The starting design is a 117-residue nanobody directed against a cytotoxin from Planococcaceae.

Target sequence: MFELEITNKFKKSYKKFHKNEQKAVSEALKLLATAPPFQPSLRTKRIEGTKSTFEATPNINIRISWEYSQTAEQTLILRNCGHHHDLLRNP

Starting binder sequence: QWQLVESGGGLVQAGGSLRLSCTASGFTVSNKFMGWYRQTAGNEREWVAFIYTEDIIHYADSVKGRFTISRDNAKNTVYLQMNSLKPEDTAVYYCAARDPEGSDISWGQGTPVTVSS

Folding the sequences together gives this model.
């Protein structure tokens, strides 16, 4: 299971969500922590134009961005979350 | 079309070792997520390991320290070195690949591994 390092940007974006959206993100993070590249329900993929920034799709409206830590063993760095268009502008 | 061919499975005594191979065709393994899954009867496939770059290599907790995933780009092949095998490692092992820009997973046919006590 992966450890999750939560950035300040992610925290700020998460706090802006309604409680039901926060729940969707939290449930998606549990799945993401197990095997990120092979979670088909989250439709994980690399964000176009980046080398190693990835996105997950908890539902049709919500996106989570992350990368793999280069310094902490088996750790995901949670970069941001948001509605689809907002996340793509600031992943 | 993407194809994955696994080999190296078989019967081994507990404490023994096996190396599984997965040779790809139709794509290059060097810039894809490559992984291994395993499945026992009546259960869903369980993630074992994946490799994306030499700095992004990860293992399930149950195999960490015993299994090693590696890649030979010249042979377009991914390996799973399995050491200190236990009866609970008995499963059909599947190679998996996916394009980091896509969503589809390509699977091999599976190679059975039986670890006897």
């Amino acid at each position: 299971m992966f450890e999750l390092e939560i950035t300040n940007k992610f925290k700020k974006s998460y706090k802006k969500f309604h409680k039901n959206e926060q729940k969707a993100v939290s449930e998606a993070l549990k799945l993401l922590a197990t095997a990120p590249p092979f979670q088909p329900s989250l439709r994980t993929k690399r964000i176009e134009g980046t080398k190693s920034t990835f996105e997950a799709t908890p539902n049709i409206n919500i996106r989570i961005s992350w990368e793999y830590s280069q310094t902490a063993e088996q750790t995901l760095i949670l970069r941001n979350c948001g509605h689809h268009h907002d996340l793509l502008r600031n992943p | 079309q993407w194809q994955l061919v696994e080999s190296g499975g078989g019967l081994v005594q507990a404490g023994g070792s096996l190396r599984l191979s997965c040779t790809a065709s139709g794509f290059t393994v060097s810039n894809k997520f490559m992984g291994w899954y395993r499945q026992t009867a009546g259960n869903e496939r369980e993630w074992v390991a994946f490799i994306y770059t030499e700095d992004i290599i990860h293992y399930a907790d149950s195999v960490k320290g015993r299994f090693t995933i590696s890649r030979d780009n010249a042979k377009n092949t991914v390996y799973l070195q399995m050491n200190s095998l236990k009866p609970e490692d008995t499963a059909v092992y599947y190679c998996a690949a996916r394009d980091p820009e896509g969503s589809d997973i390509s699977w091999g046919q599976g190679t059975p591994v039986t670890v006897s006590s």

All structures and effects described here are computed predictions, plausible but untested by experiment. Numbering runs sequentially along each chain and follows no antibody scheme.

The binder covers a largely nonpolar patch formed by target loop residues F2, A35, P37 and F38 and strand residues F54 and Y68. Binder residues F33 in CDR1 and F50, Y52, I56 and H58 in CDR2 supply much of this packing, helped by framework residues Y37 and W47. CDR3 reaches from target P37 and F38 to the polar loop carrying T44 and R46. This design is the current lead until a replacement improves on it.

## Trial 1: R98F

Binder R98, in CDR3, lies against target F38 and hydrogen-bonds to the backbones of P37 and T44 and to the T44 side chain. With R98F, the predicted association with the target seems to improve, and the replacement is kept. F98 gives up those bonds but packs against P37 and F38, suggesting that a nonpolar ring suits this spot. Elsewhere, binder W47 reaches target F2, and binder S103 bonds to the T44 backbone.

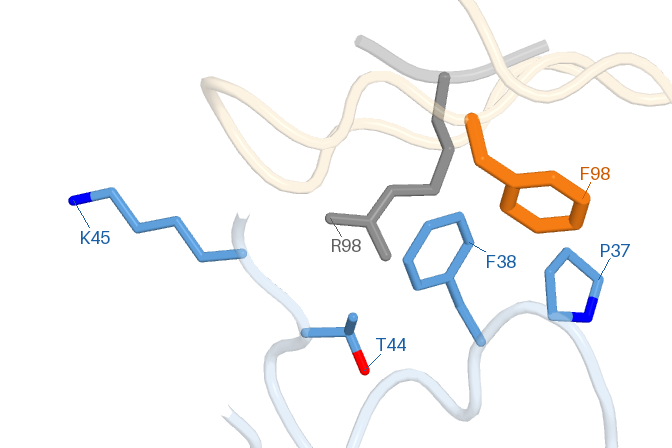
R98F, with the old side chain in gray, the new one in orange, and target P37, F38, T44 and K45 in blue. The close-ups each come from a single predicted structure, whose polar contacts are dashed; a bond that most other predictions lack is treated as absent in the text.

## Trial 2: I56L

In CDR2, I56 rests on target Y68. In this binder, I56L is predicted to reduce binding sharply. The variant has no reliable bound arrangement to inspect. Since the two side chains are isomers, the position of the branch may govern the fit.

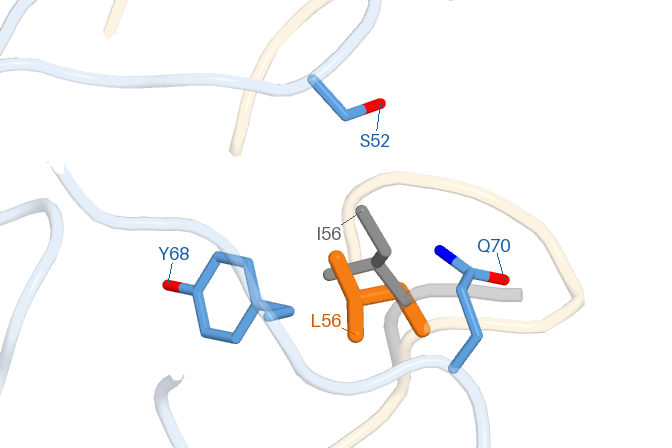
I56L beside target S52, Y68 and Q70.

## Trial 3: E101Y

E101 of CDR3 forms a salt bridge with target R46. Should the binder carry E101Y, its affinity is expected to fall. Tyrosine lies against R46 and hydrogen-bonds to it, but these neutral contacts apparently do not make up for the lost charge pair.

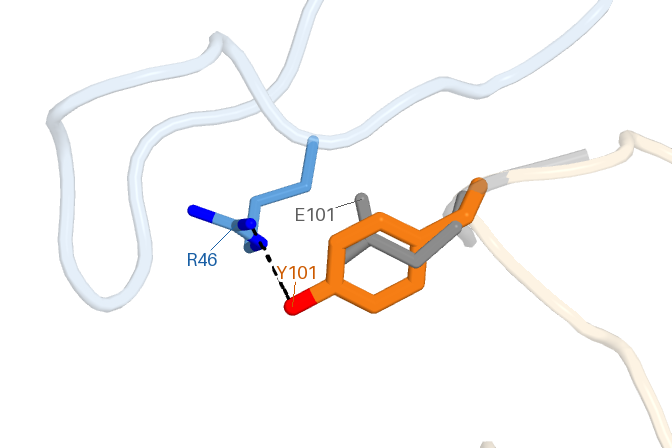
E101Y beside target R46.

## Trial 4: H58F

In the current lead, H58 of CDR2 touches target F2 and Y68. With H58F, the modelled association seems to hold, and histidine stays. Phenylalanine keeps both contacts and adds target Q74, so another flat ring seems to serve about equally well.

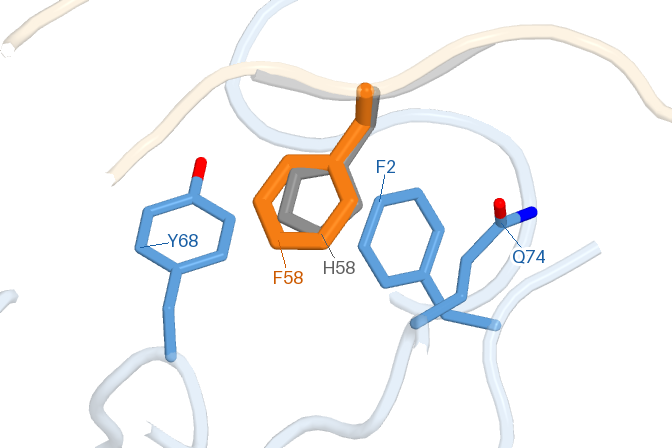
H58F with target F2, Y68 and Q74.

## Trial 5: F33V

F33 of CDR1 sits among target P37, F38, F54 and Y68. F33V greatly reduces predicted binding, leaving no dependable placement on the target. Valine is probably too short to span these four residues.

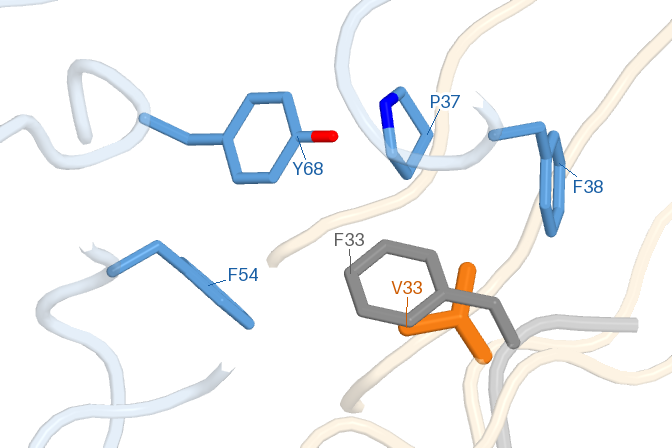
F33V among target P37, F38, F54 and Y68.

## Trial 6: I56F

This replacement puts a ring where binder I56 meets target Y68. Should the binder carry I56F, its predicted affinity will fall steeply. No trustworthy complex emerges. Taken with leucine, this suggests that the site needs isoleucine's shape as well as its hydrophobicity.

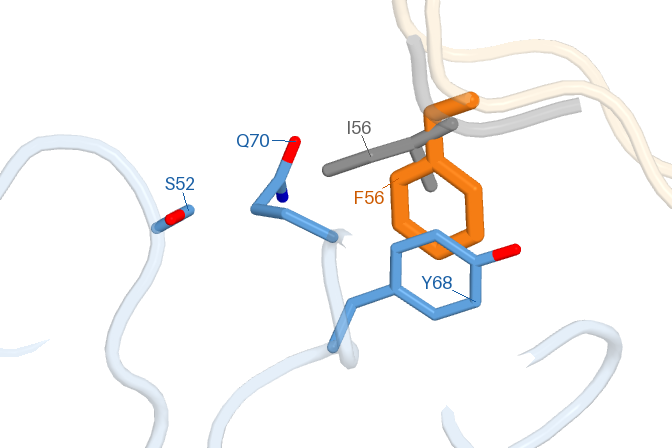
I56F beside target S52, Y68 and Q70.

## Trial 7: F33H

Histidine offers a different ring in place of binder F33, which contacts target P37, F38, F54 and Y68. With F33H, the computed association seems to deteriorate severely, and the binder's position becomes uncertain. A smaller, more polar ring is probably a poor match for this hydrophobic cluster.

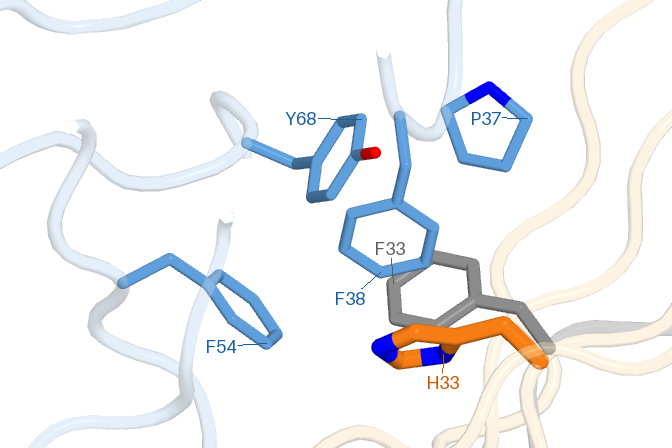
F33H laid onto the earlier design's pose, with target P37, F38, F54 and Y68.

## Trial 8: P100D

P100 of CDR3 touches target F54 and shares a backbone hydrogen bond with target R46. In this binder, P100D is predicted to weaken binding greatly. No convincing docked structure results, despite the positive charges nearby. Proline may be needed both to shape the loop and to present a nonpolar surface to F54.

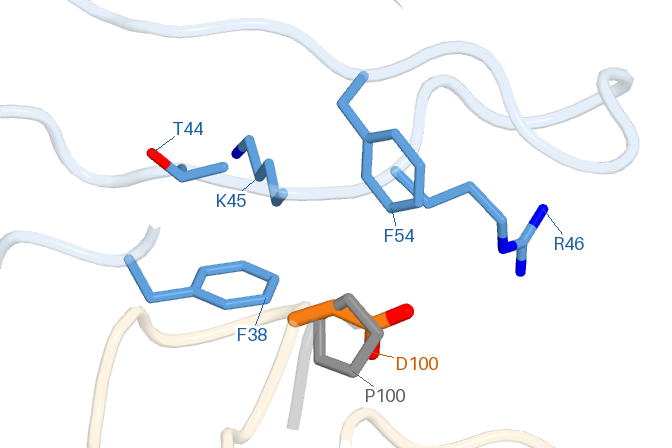
P100D with target F38, T44, K45, R46 and F54.

## Trial 9: H58L

Leucine replaces the ring of binder H58, which lies against target F2 and Y68. Should the binder carry H58L, its affinity is expected to drop sharply. The variant cannot be placed with confidence. Because phenylalanine is tolerated, the loss of a flat ring is a likelier cause than the loss of polarity.

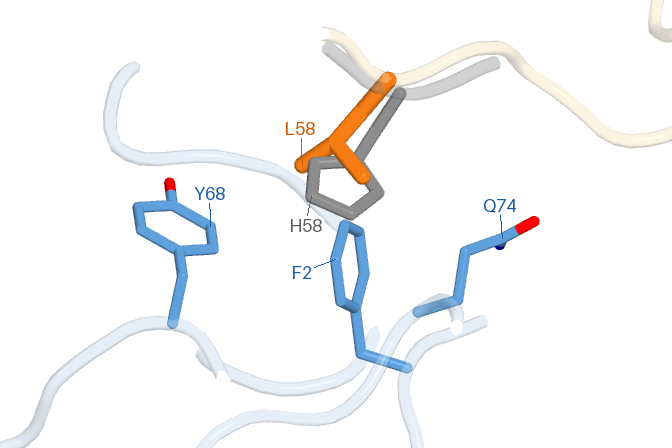
H58L with target F2, Y68 and Q74.

## Trial 10: H58Y

The same histidine, against target F2 and Y68, now becomes tyrosine. With H58Y, the predicted association seems to improve, making R98F+H58Y the current lead. Y58 contacts F2, Y68 and Q74. Phenylalanine does so too without benefit, so the hydroxyl presumably matters, though the contacts do not show how.

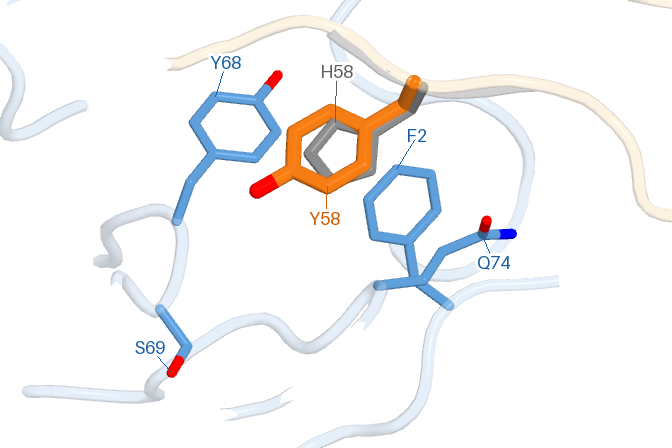
H58Y with target F2, Y68, S69 and Q74.

## Trial 11: G35I

G35 of CDR1 only grazes target F38. In this binder, G35I boosts predicted binding and is carried forward. Isoleucine packs against F38, plausibly filling space that glycine leaves empty. Binder W47 also gains contact with target P36 and a hydrogen bond to the A35 backbone. Meanwhile, binder F33 and F98 lose target P37, and binder Y37 loses F38.

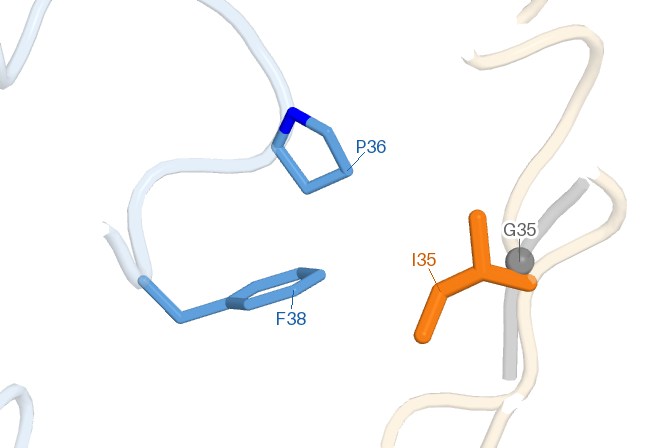
G35I beside target P36 and F38.

## Trial 12: G102T

G102 of CDR3 makes no lasting contact with the target. Should the binder carry G102T, its computed affinity will rise, so this replacement joins the current lead. Threonine merely brushes target K45, which hardly explains the gain, but it may stiffen the loop. Binder F33 and F98 regain target P37, while binder I35 leaves F38. Binder W47 releases target P36 and moves its hydrogen bond from the backbone of A35 to that of T34.

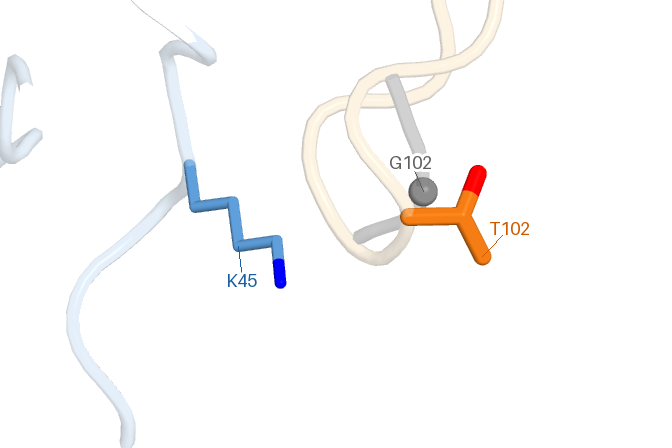
G102T beside target K45.

## Trial 13: Y58N

Binder Y58 spans target F2, Y68 and Q74. With Y58N, the modelled association seems to deteriorate. Asparagine retains only F2, probably because it lacks the ring's reach. Packing also shifts around target F38, which gains binder F33, I35 and F50 but loses I105.

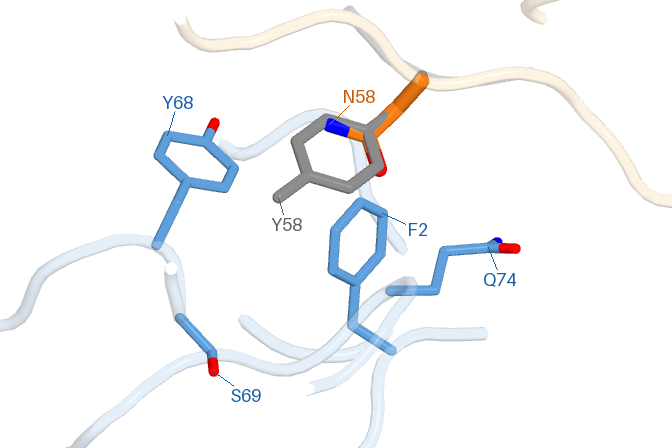
Y58N with target F2, Y68, S69 and Q74.

## Trial 14: S103G

S103 of CDR3 nestles against target R43 and K45 and hydrogen-bonds to the T44 backbone. Here S103G reduces predicted binding. Glycine holds no stable contact, and binder F98 loses target P37. Serine's small polar side chain likely helps fasten CDR3 to this target loop.

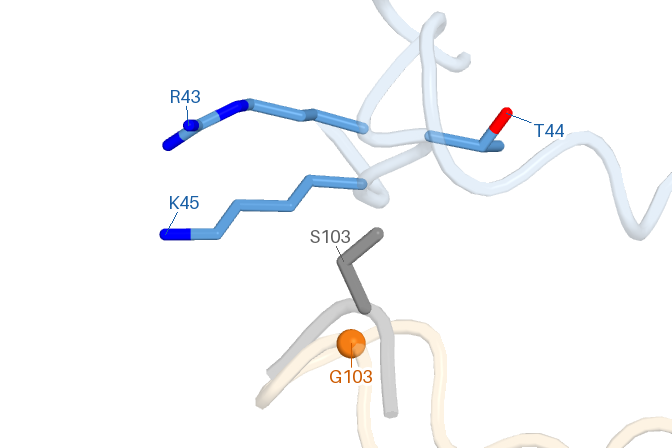
S103G with target R43, T44 and K45.

## Trial 15: I105Y

I105 of CDR3 leans on target F38. Should the binder carry I105Y, its predicted affinity will fall. Tyrosine keeps F38, bonds to its backbone and reaches target P40. Binder F33 and I35 also gain F38, and W47 gains target P36. However, F33 loses target P37, and W47 loses target F2 and its bond to T34. The larger ring may win local contacts at the expense of the wider fit.

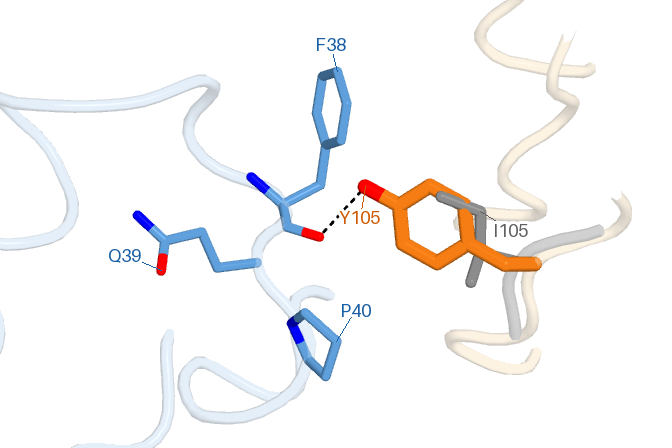
I105Y with target F38, Q39 and P40.

## Trial 16: Y58V

A short, branched side chain replaces binder Y58 against target F2, Y68 and Q74. With Y58V, the predicted association seems to weaken. Valine, like asparagine, reaches only F2, again suggesting a need for the ring. Binder W47 loses target F2 and T34, while target F38 trades binder I105 for F33 and I35. The contacts do not explain why leucine, tried on an earlier lead, costs more.

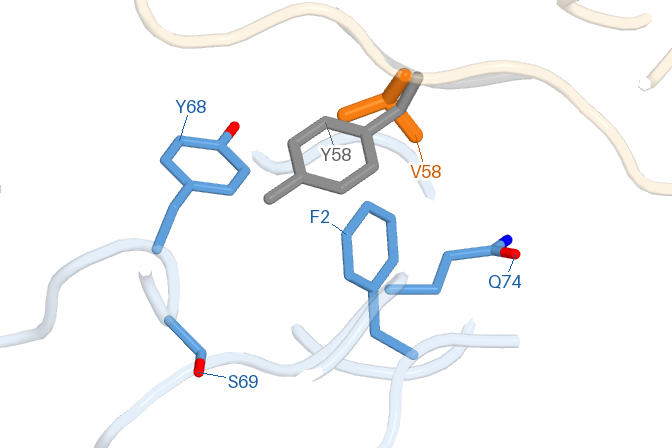
Y58V with target F2, Y68, S69 and Q74.

## The final design and the target's preferences

The best design of the series is G35I+H58Y+R98F+G102T. It is predicted to bind far better than the start, and its interface is modelled with confidence.

Final binder sequence: QWQLVESGGGLVQAGGSLRLSCTASGFTVSNKFMIWYRQTAGNEREWVAFIYTEDIIYYADSVKGRFTISRDNAKNTVYLQMNSLKPEDTAVYYCAAFDPETSDISWGQGTPVTVSS

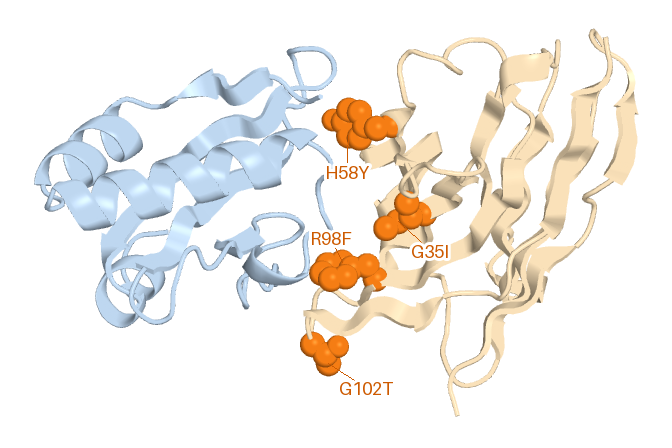
The whole final complex, with the target in pale blue, the binder in pale orange and side chains that differ from the start as orange spheres.

The predictions favor a binder that covers the target's nonpolar patch with aromatic rings. Phenylalanine suits position 33, against target P37, F54 and Y68, and position 98, against P37, F38 and T44. Tyrosine suits position 58, across target F2, Y68 and Q74. Binder W47, F50 and Y52 extend this surface, although no trial varies them. Isoleucines at 35, 56 and 105 complete the packing against target P37, Y68 and F38, respectively.

Along the target's polar loop from R43 to R46, the predictions favor a CDR3 with proline at 100, glutamate at 101 to pair with R46, threonine at 102, and serine at 103 to bond to the T44 backbone.

They most strongly disfavor valine or histidine at 33, leucine or phenylalanine at 56, leucine at 58 and aspartate at 100. Smaller penalties follow asparagine or valine at 58, tyrosine at 101 or 105, and glycine at 103. On this target, side-chain shape appears to matter as much as chemical class, and added contacts alone do not ensure better predicted binding.